# Fitting a helical minibinder to a CRAL-TRIO domain protein

The target is a CRAL-TRIO domain-containing protein from a Marinimicrobia bacterium, and its sequence here may represent a single domain. The site is a largely helical surface where hydrophobic side chains lie among lysines and other polar residues. The binder is an 81-residue minibinder. All structures and binding effects described here are computed, not measured in a laboratory.

Target sequence: MFAEFNIDNFPIVIVTFSESIHYEEEFNQFLVYWLTLYNNKDDFSFIFDTRNMKNIPFKYAIKMTLFIKSLRKQPYHYLQKSLILVNDNTIKRLLDFVFTLQSPVAPVYLWLTEEDNKDILIETINQVTRVNLYENMIYIKPNSSLIPFL

Starting binder: QSLAERVFDDIADGYDDMAEHLKRFQRILRRIERELKANPALKNDPKFMKKYATVQERIEGISPYLVENAPEHRRRKARRQ

Predicted complex (target, then binder):
């Protein structure tokens, strides 16, 4: 399983990613679960723990980009914000790729951290704003311009 | 049609087109570099150098990922990586 969803603290949904994607179905299951959260019609926020991710095939960066583009077309976005936990590795480059091509549908806070305490993570996502960033945190605004000259 | 069906249709419909756009970036950069090699005086043309810098910045934002995950990009190590 590529992504494990924990909804025990809804409306904060914690998603923990494995090291890689071995089968396309694993990636599709991740997207399907994300979309099932829209069926509740309740606002929610993500904590994405990507710190174990490594060798992600290029095609999934393209698919993720198109997924975000498709979500942007929807009339309502239940996702309020995302806190993405990163380390200094290749996933930061993957995120740069995706967000360069397609801005997120909701505010994204990239956090370079070793924090593992779930209660601290939940407190952090509840408190972060564009103007109240933690150390080693980057804000990525939603609805940025796409790359228009392609 | 369900939300999931619409979203997966969008991904499938756009995949080849998006992949081709990324390849076009690489071709544009190679063309610009060939032009500069053929006419070094272009280093003094601000309009040309702005175009070069813009395309290079876009490629460099995605090149490290492409190098790690695509065979055709292994020979083109990112200048920063």
């Amino acid at each position: 399983m590529f992504a494990e969803f924990n909804i025990d603290n809804f409306p904060i949904v914690i998603v923990t990613f494995s090291e890689s994607i071995h089968y396309e179905e694993e990636f599709n299951q991740f997207l399907v679960y994300w979309l099932t959260l829209y069926n509740n019609k309740d606002d929610f926020s993500f904590i994405f723990d990507t710190r174990n991710m490594k060798n992600i095939p290029f095609k999934y960066a393209i698919k993720m980009t198109l997924f975000i583009k498709s979500l942007r077309k929807q009339p309502y976005h239940y996702l309020q914000k995302s806190l993405i936990l990163v380390n200094d590795n290749t996933i930061k480059r993957l995120l740069d790729f995706v967000f360069t091509l397609q801005s997120p549908v909701a505010p994204v806070y990239l956090w370079l951290t070793e924090e593992d305490n779930k209660d601290i993570l939940i407190e952090t996502i509840n408190q972060v704003t564009r103007v109240n960033l933690y150390e080693n945190m980057i804000y990525i605004k939603p609805n940025s311009s796409l790359i228009p000259f392609l | 049609q369900s939300l999931a069906e619409r979203v997966f249709d969008d991904i499938a419909d756009g995949y080849d087109d998006m992949a081709e756009h990324l390849k076009r970036f690489q071709r544009i950069l190679r063309r610009i570099e060939r032009e500069l090699k053929a006419n070094p005086a272009l280093k003094n043309d601000p309009k040309f150098m702005k175009k070069y810098a813009t395309v290079q910045e876009r490629i460099e934002g995605i090149s490290p990922y492409l190098v790690e995950n695509a065979p055709e990009h292994r020979r083109r190590k990112a200048r920063r990586q």

At the outset, the binder's first helix lays L3, V7, F8 and I11 against a patch that includes target L31, V32, L35 and F67, while binder D10 pairs with target S70 and K73. Farther along, binder Y15, M18 and L22 gather around target I62. The third helix places binder I62 against target F97, and binder Y65 and L66 against target F58.

Each round edits the current lead, the best design so far. Only edits that improve on it are carried forward.

## The third helix and its surroundings

Round 1 tries E60K. This variant will presumably bind on par with the starting design, which remains the current lead. Neither glutamate nor lysine at this third-helix position keeps a contact with the target, which may explain why the charge matters little. The binder shifts, and its L22 and I62 leave target F97 while its Y65 reaches target I62.

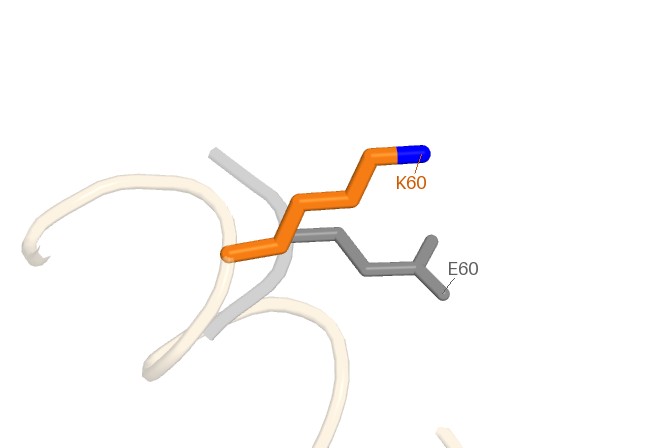
E60K is shown with the old binder laid onto the new pose, the old side chain gray and the new one orange; target residues, blue in the close-ups, are here too distant to draw. Throughout, dashed lines are the polar contacts of just the one model drawn; the text counts only contacts that most of the models share.

With E68V in round 2, the binder likely ranks alongside the current lead, and the edit is dropped. Binder position 68, also on the third helix, has no lasting partner in either form, so the valine apparently finds nothing to bury itself against. The pose moves, and binder Y65 loses target L94.

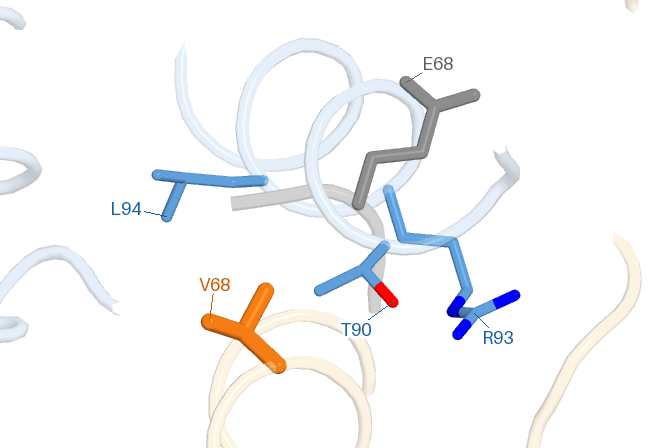
E68V is shown with target T90, R93 and L94, the old binder overlaid on the new pose.

If the binder takes on G61K, as in round 3, its engagement with the target will likely be preserved. Glycine only grazes target F97, whereas lysine rests against it, plausibly through the hydrocarbon part of its side chain. The added contact brings no clear benefit, and glycine stays.

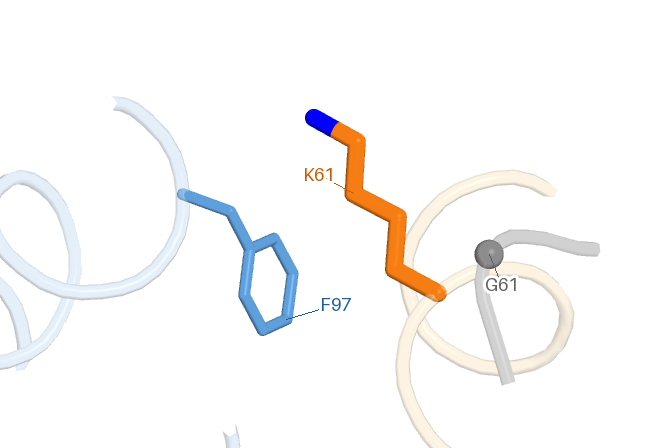
G61K is shown beside target F97, with the old binder superposed on the new pose.

In round 4, the L66E/Q81E variant is predicted to engage the target more strongly than the current lead does, and it takes over. Binder L66 lies against target F58, but the glutamate replacing it holds no contact. Binder position 81, in the terminal loop, has no regular partner before or after. The pair adds negative charge and the pose shifts, but the contacts do not explain the gain, and neither edit can be credited alone.

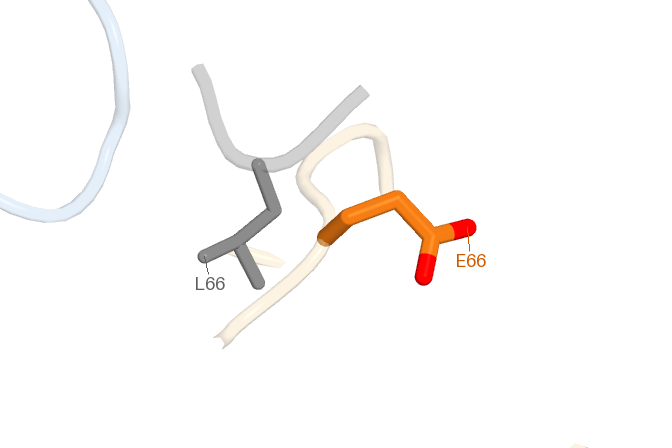
L66E is shown with the old binder laid onto the new pose and no target residue near enough to draw.

Round 5 alters the binder by G61D. Its predicted grip is kept as it was, so the edit is not adopted. Glycine now brushes target R93 and F97, while aspartate, in a shifted pose, settles against neither and forms no salt bridge with the arginine. Together with round 3, this suggests that binder position 61 tolerates either charge.

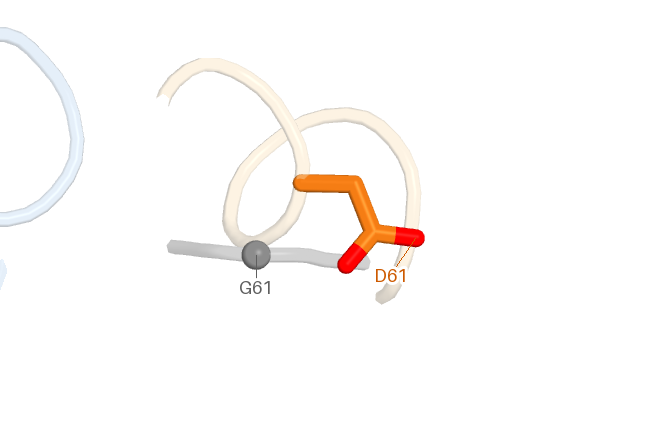
G61D is shown with the old binder overlaid on the new pose and no target residue within drawing range.

## The middle of the site and its margins

Round 6 tries Y15K, a variant that will presumably bind far more weakly than the current lead. On the binder's first helix, the tyrosine lies against target K59, I62 and K63. With lysine, no reliable pose emerges, so its contacts cannot be described. A reasonable inference is that an aromatic ring suits the isoleucine and the lysine stems, whereas another positive charge is repelled. Tyrosine is retained.

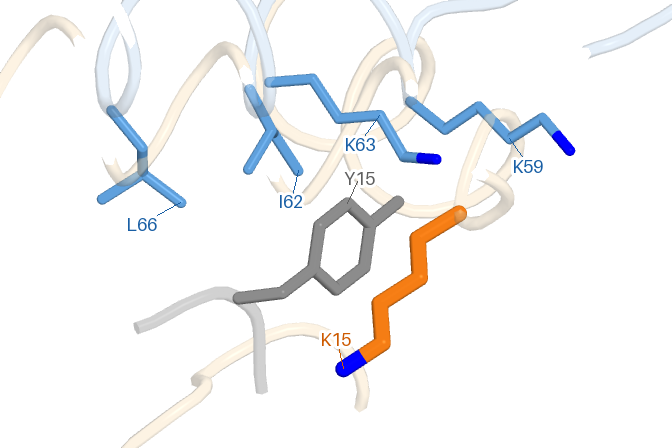
Y15K is shown with target K59, I62, K63 and L66, the variant laid onto the earlier design's pose.

With R58W in round 7, the design likely ranks far above the current lead as a binder, and it becomes the new lead. The arginine, on the third helix, only skims target F97. Tryptophan nestles against target F58, F97 and T100, and its broad ring probably suits this aromatic patch much better than a flexible, charged chain does.

The binder also resettles. Its D17 gains a salt bridge with target K69, and its H21 and F25 reach target L101. Meanwhile binder Y15 leaves target K59 and K63, and binder L22 leaves target F58. Some of the gain may therefore come from the new pose.

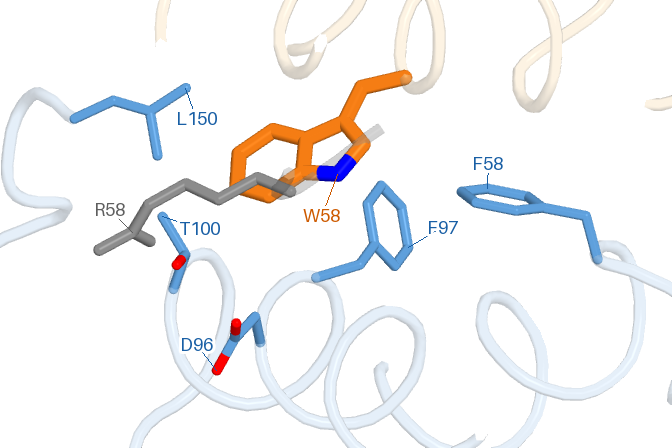
R58W is shown with target F58, D96, F97, T100 and L150, the old binder superposed on the new pose.

If the binder takes on P64A, as in round 8, its engagement will likely be enhanced, and the edit is carried forward. Neither residue maintains a target contact, so the effect is probably indirect. Proline lacks the backbone NH used in helical hydrogen bonding, and alanine may let the third helix sit more favorably. A turn away, binder E68 gains a salt bridge with target K59, and binder E72 no longer lies near the like-charged target E24. Binder Y15 also loses its packing against target I62 and L66.

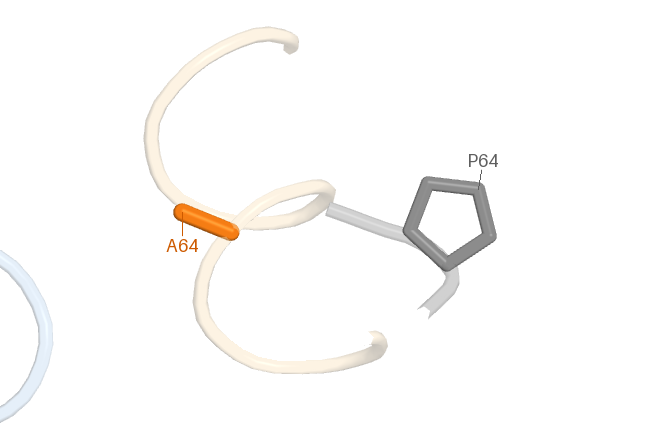
P64A is shown with the old binder laid onto the new pose and no target residue close enough to appear.

## The two ends of the interface

In round 9, the L3Q/D10E variant is predicted to engage the target about as strongly as the current lead does, and it is set aside. Binder L3 touches target L35, Y38 and Q74, of which glutamine keeps only L35. Glutamate at binder position 10 preserves the hydrogen bond and packing with target S70 but gives up the salt bridge and packing with target K73. These lost contacts seem dispensable, at least in this combination.

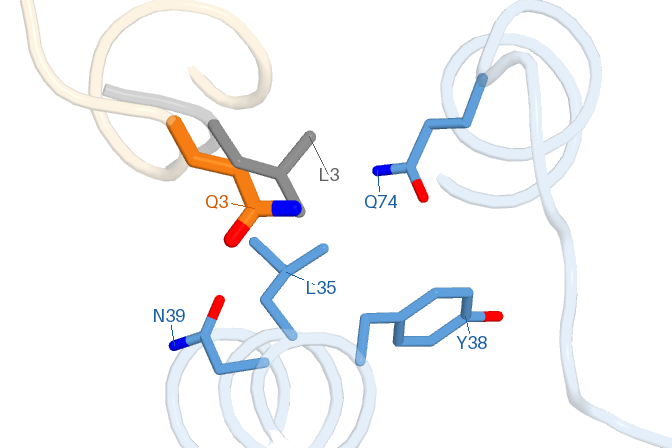
L3Q is shown with target L35, Y38, N39 and Q74.

Round 10 alters the third helix by K51E. The binder's expected grip is much the same, and lysine stays. Lysine leans on F149 in a target loop, and glutamate touches both that residue and target L150. Since opposite charges fare alike, the contact probably relies on the carbon stem both provide.

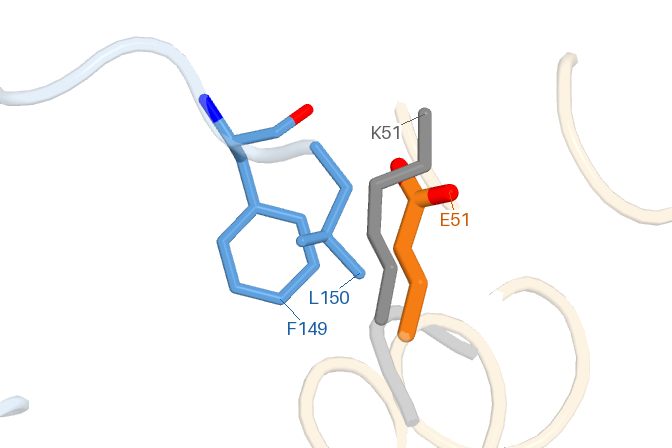
K51E is shown with target F149 and L150.

Round 11 tries A4P/R24K, which will presumably bind on par with the current lead and is not kept. Proline turns alanine's faint contact with target L35 into closer packing, while binder position 24 trades a glancing touch on target I147 for one on P148. Proline is probably tolerated because it sits in the opening turn of the first helix, where a backbone NH is less needed.

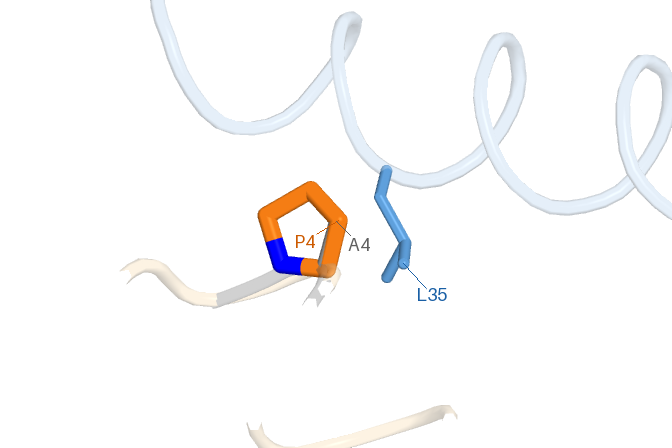
A4P is shown beside target L35.

## Along the first helix

With I11H/F25L in round 12, the design likely ranks far below the current lead as a binder, and both edits are discarded. Binder I11 sits against target L66 and F67. Histidine keeps the former and hydrogen-bonds to the backbone of target K63, but loses F67. At binder position 25, leucine fails to hold the contact that phenylalanine makes with target L101.

Elsewhere, binder R6 gains a hydrogen bond to target Q74, binder W58 reaches target L101, and binder F8 leaves target N28. The new contacts apparently cannot repay the lost hydrophobic packing, although either edit or both could be responsible.

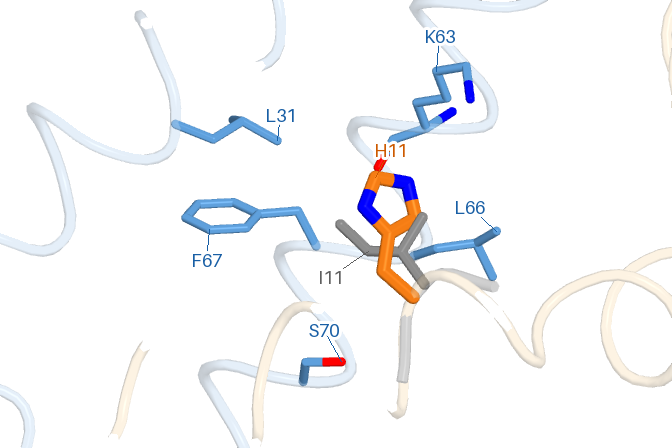
I11H is shown with target L31, K63, L66, F67 and S70.

If the binder takes on D17E, as in round 13, its engagement will likely be preserved. Both acids form a salt bridge with target K69, and the longer glutamate also lies against it. The flexible lysine seems to accommodate either length, and aspartate remains.

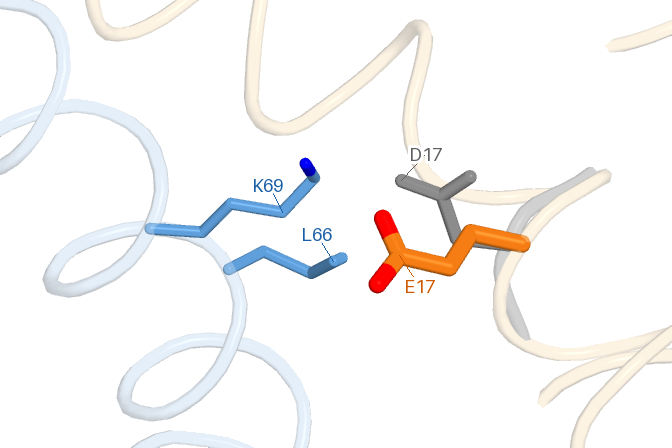
D17E is shown with target L66 and K69.

In round 14, the L3F/V7M variant is computed to engage the target about as strongly as the current lead, which stands. Phenylalanine at binder position 3 retains target L35 and Q74 but loses Y38. Methionine keeps valine's contacts with target L35 and F67 and extends to S70 and L71. There appears to be room for larger hydrophobic residues here, with no net reward for this pair.

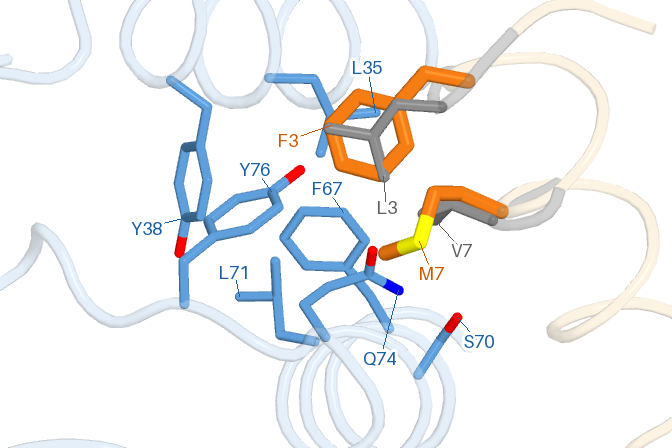
V7M and L3F are shown with target L35, Y38, F67, S70, L71, Q74 and Y76.

Round 15 alters the binder by R6E, leaving its modelled grip about as it was. Arginine lightly brushes target S70 and Q74, whereas glutamate forms a salt bridge with target K73. An ion pair at the rim may gain little because water competes for both charges. The edit is not retained.

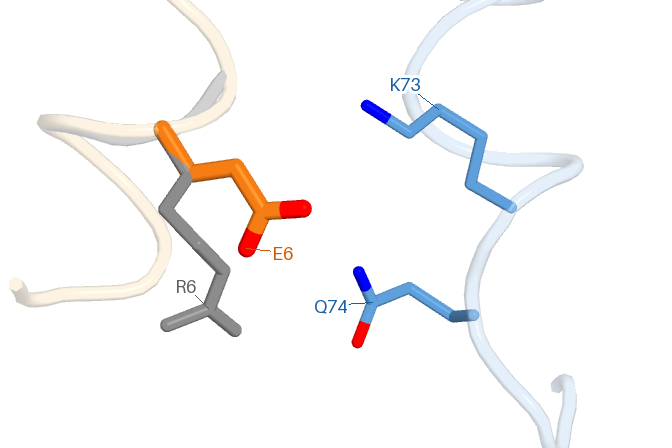
R6E is shown with target K73 and Q74.

Round 16 tries R24K alone, which will presumably bind on par with the current lead. Lysine sits more closely against target I147 than arginine does, with the same charge. As in round 11, the exchange seems to matter little, and arginine stays.

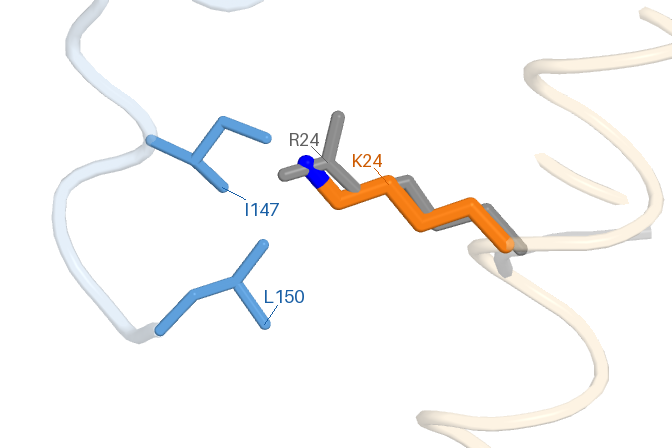
R24K is shown with target I147 and L150.

## The polar rim and the aromatic patch

With D10N/W58F in round 17, the design likely ranks below the current lead as a binder, and the pair is rejected. Asparagine keeps the hydrogen bond and packing with target S70 but loses both the salt bridge and the packing with target K73. The binder's new phenylalanine still meets target F58, F97 and T100, but not target D96, which tryptophan reaches in the current lead. Because round 9 loses the same salt bridge without evident cost, the smaller ring is the likelier cause, though no variant isolates it.

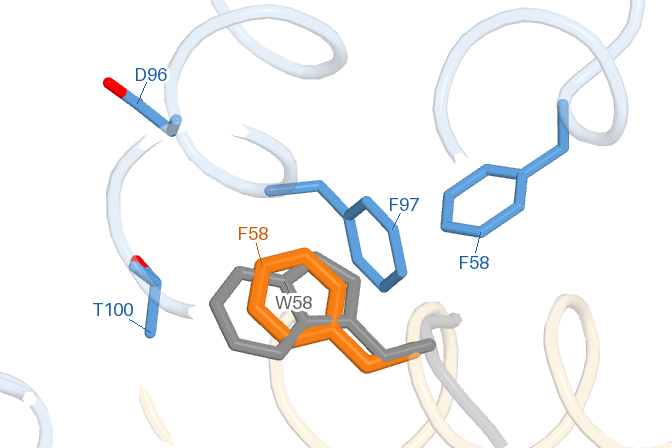
W58F is shown with target F58, D96, F97 and T100.

## The interface as a whole

The best design carries R58W/P64A/L66E/Q81E. It is predicted to bind far better than the starting design, and its interface is modelled with confidence.

Final binder: QSLAERVFDDIADGYDDMAEHLKRFQRILRRIERELKANPALKNDPKFMKKYATVQEWIEGISAYEVENAPEHRRRKARRE

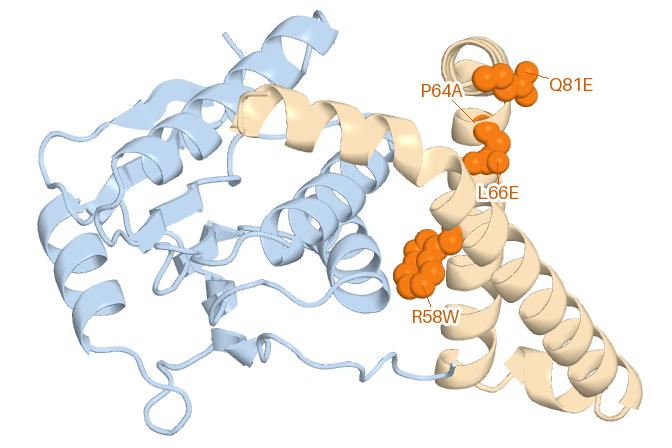
The final complex is shown with the target pale blue, the binder pale orange and the side chains that differ from the start as orange spheres.

The predictions favor, above all, a large aromatic side chain at binder position 58, preferably tryptophan, against target F58, D96, F97 and T100. They also favor a hydrophobic stripe along the first helix. Binder V7, F8 and I11 cover the region of target L31, L35 and F67, while binder M18 and F25 reach target L101. Away from direct contact, they prefer alanine to proline at binder position 64, and glutamates at 66 and 81 taken together.

Acidic residues complement the target's basic rim in the model, with binder D10, D17, E57 and E68 meeting target K73, K69, R93 and K59, respectively. Still, an added salt bridge or extra peripheral packing need not help, and binder positions 3, 4, 6, 24, 51, 60 and 61 accept the substitutions tried.

The predictions argue against combining a polar residue at binder position 11 with a smaller one at 25, and against shrinking the ring at 58 while neutralizing position 10. They also disfavor lysine at binder position 15, at least in the earlier pose, where that position faces the target's own lysines.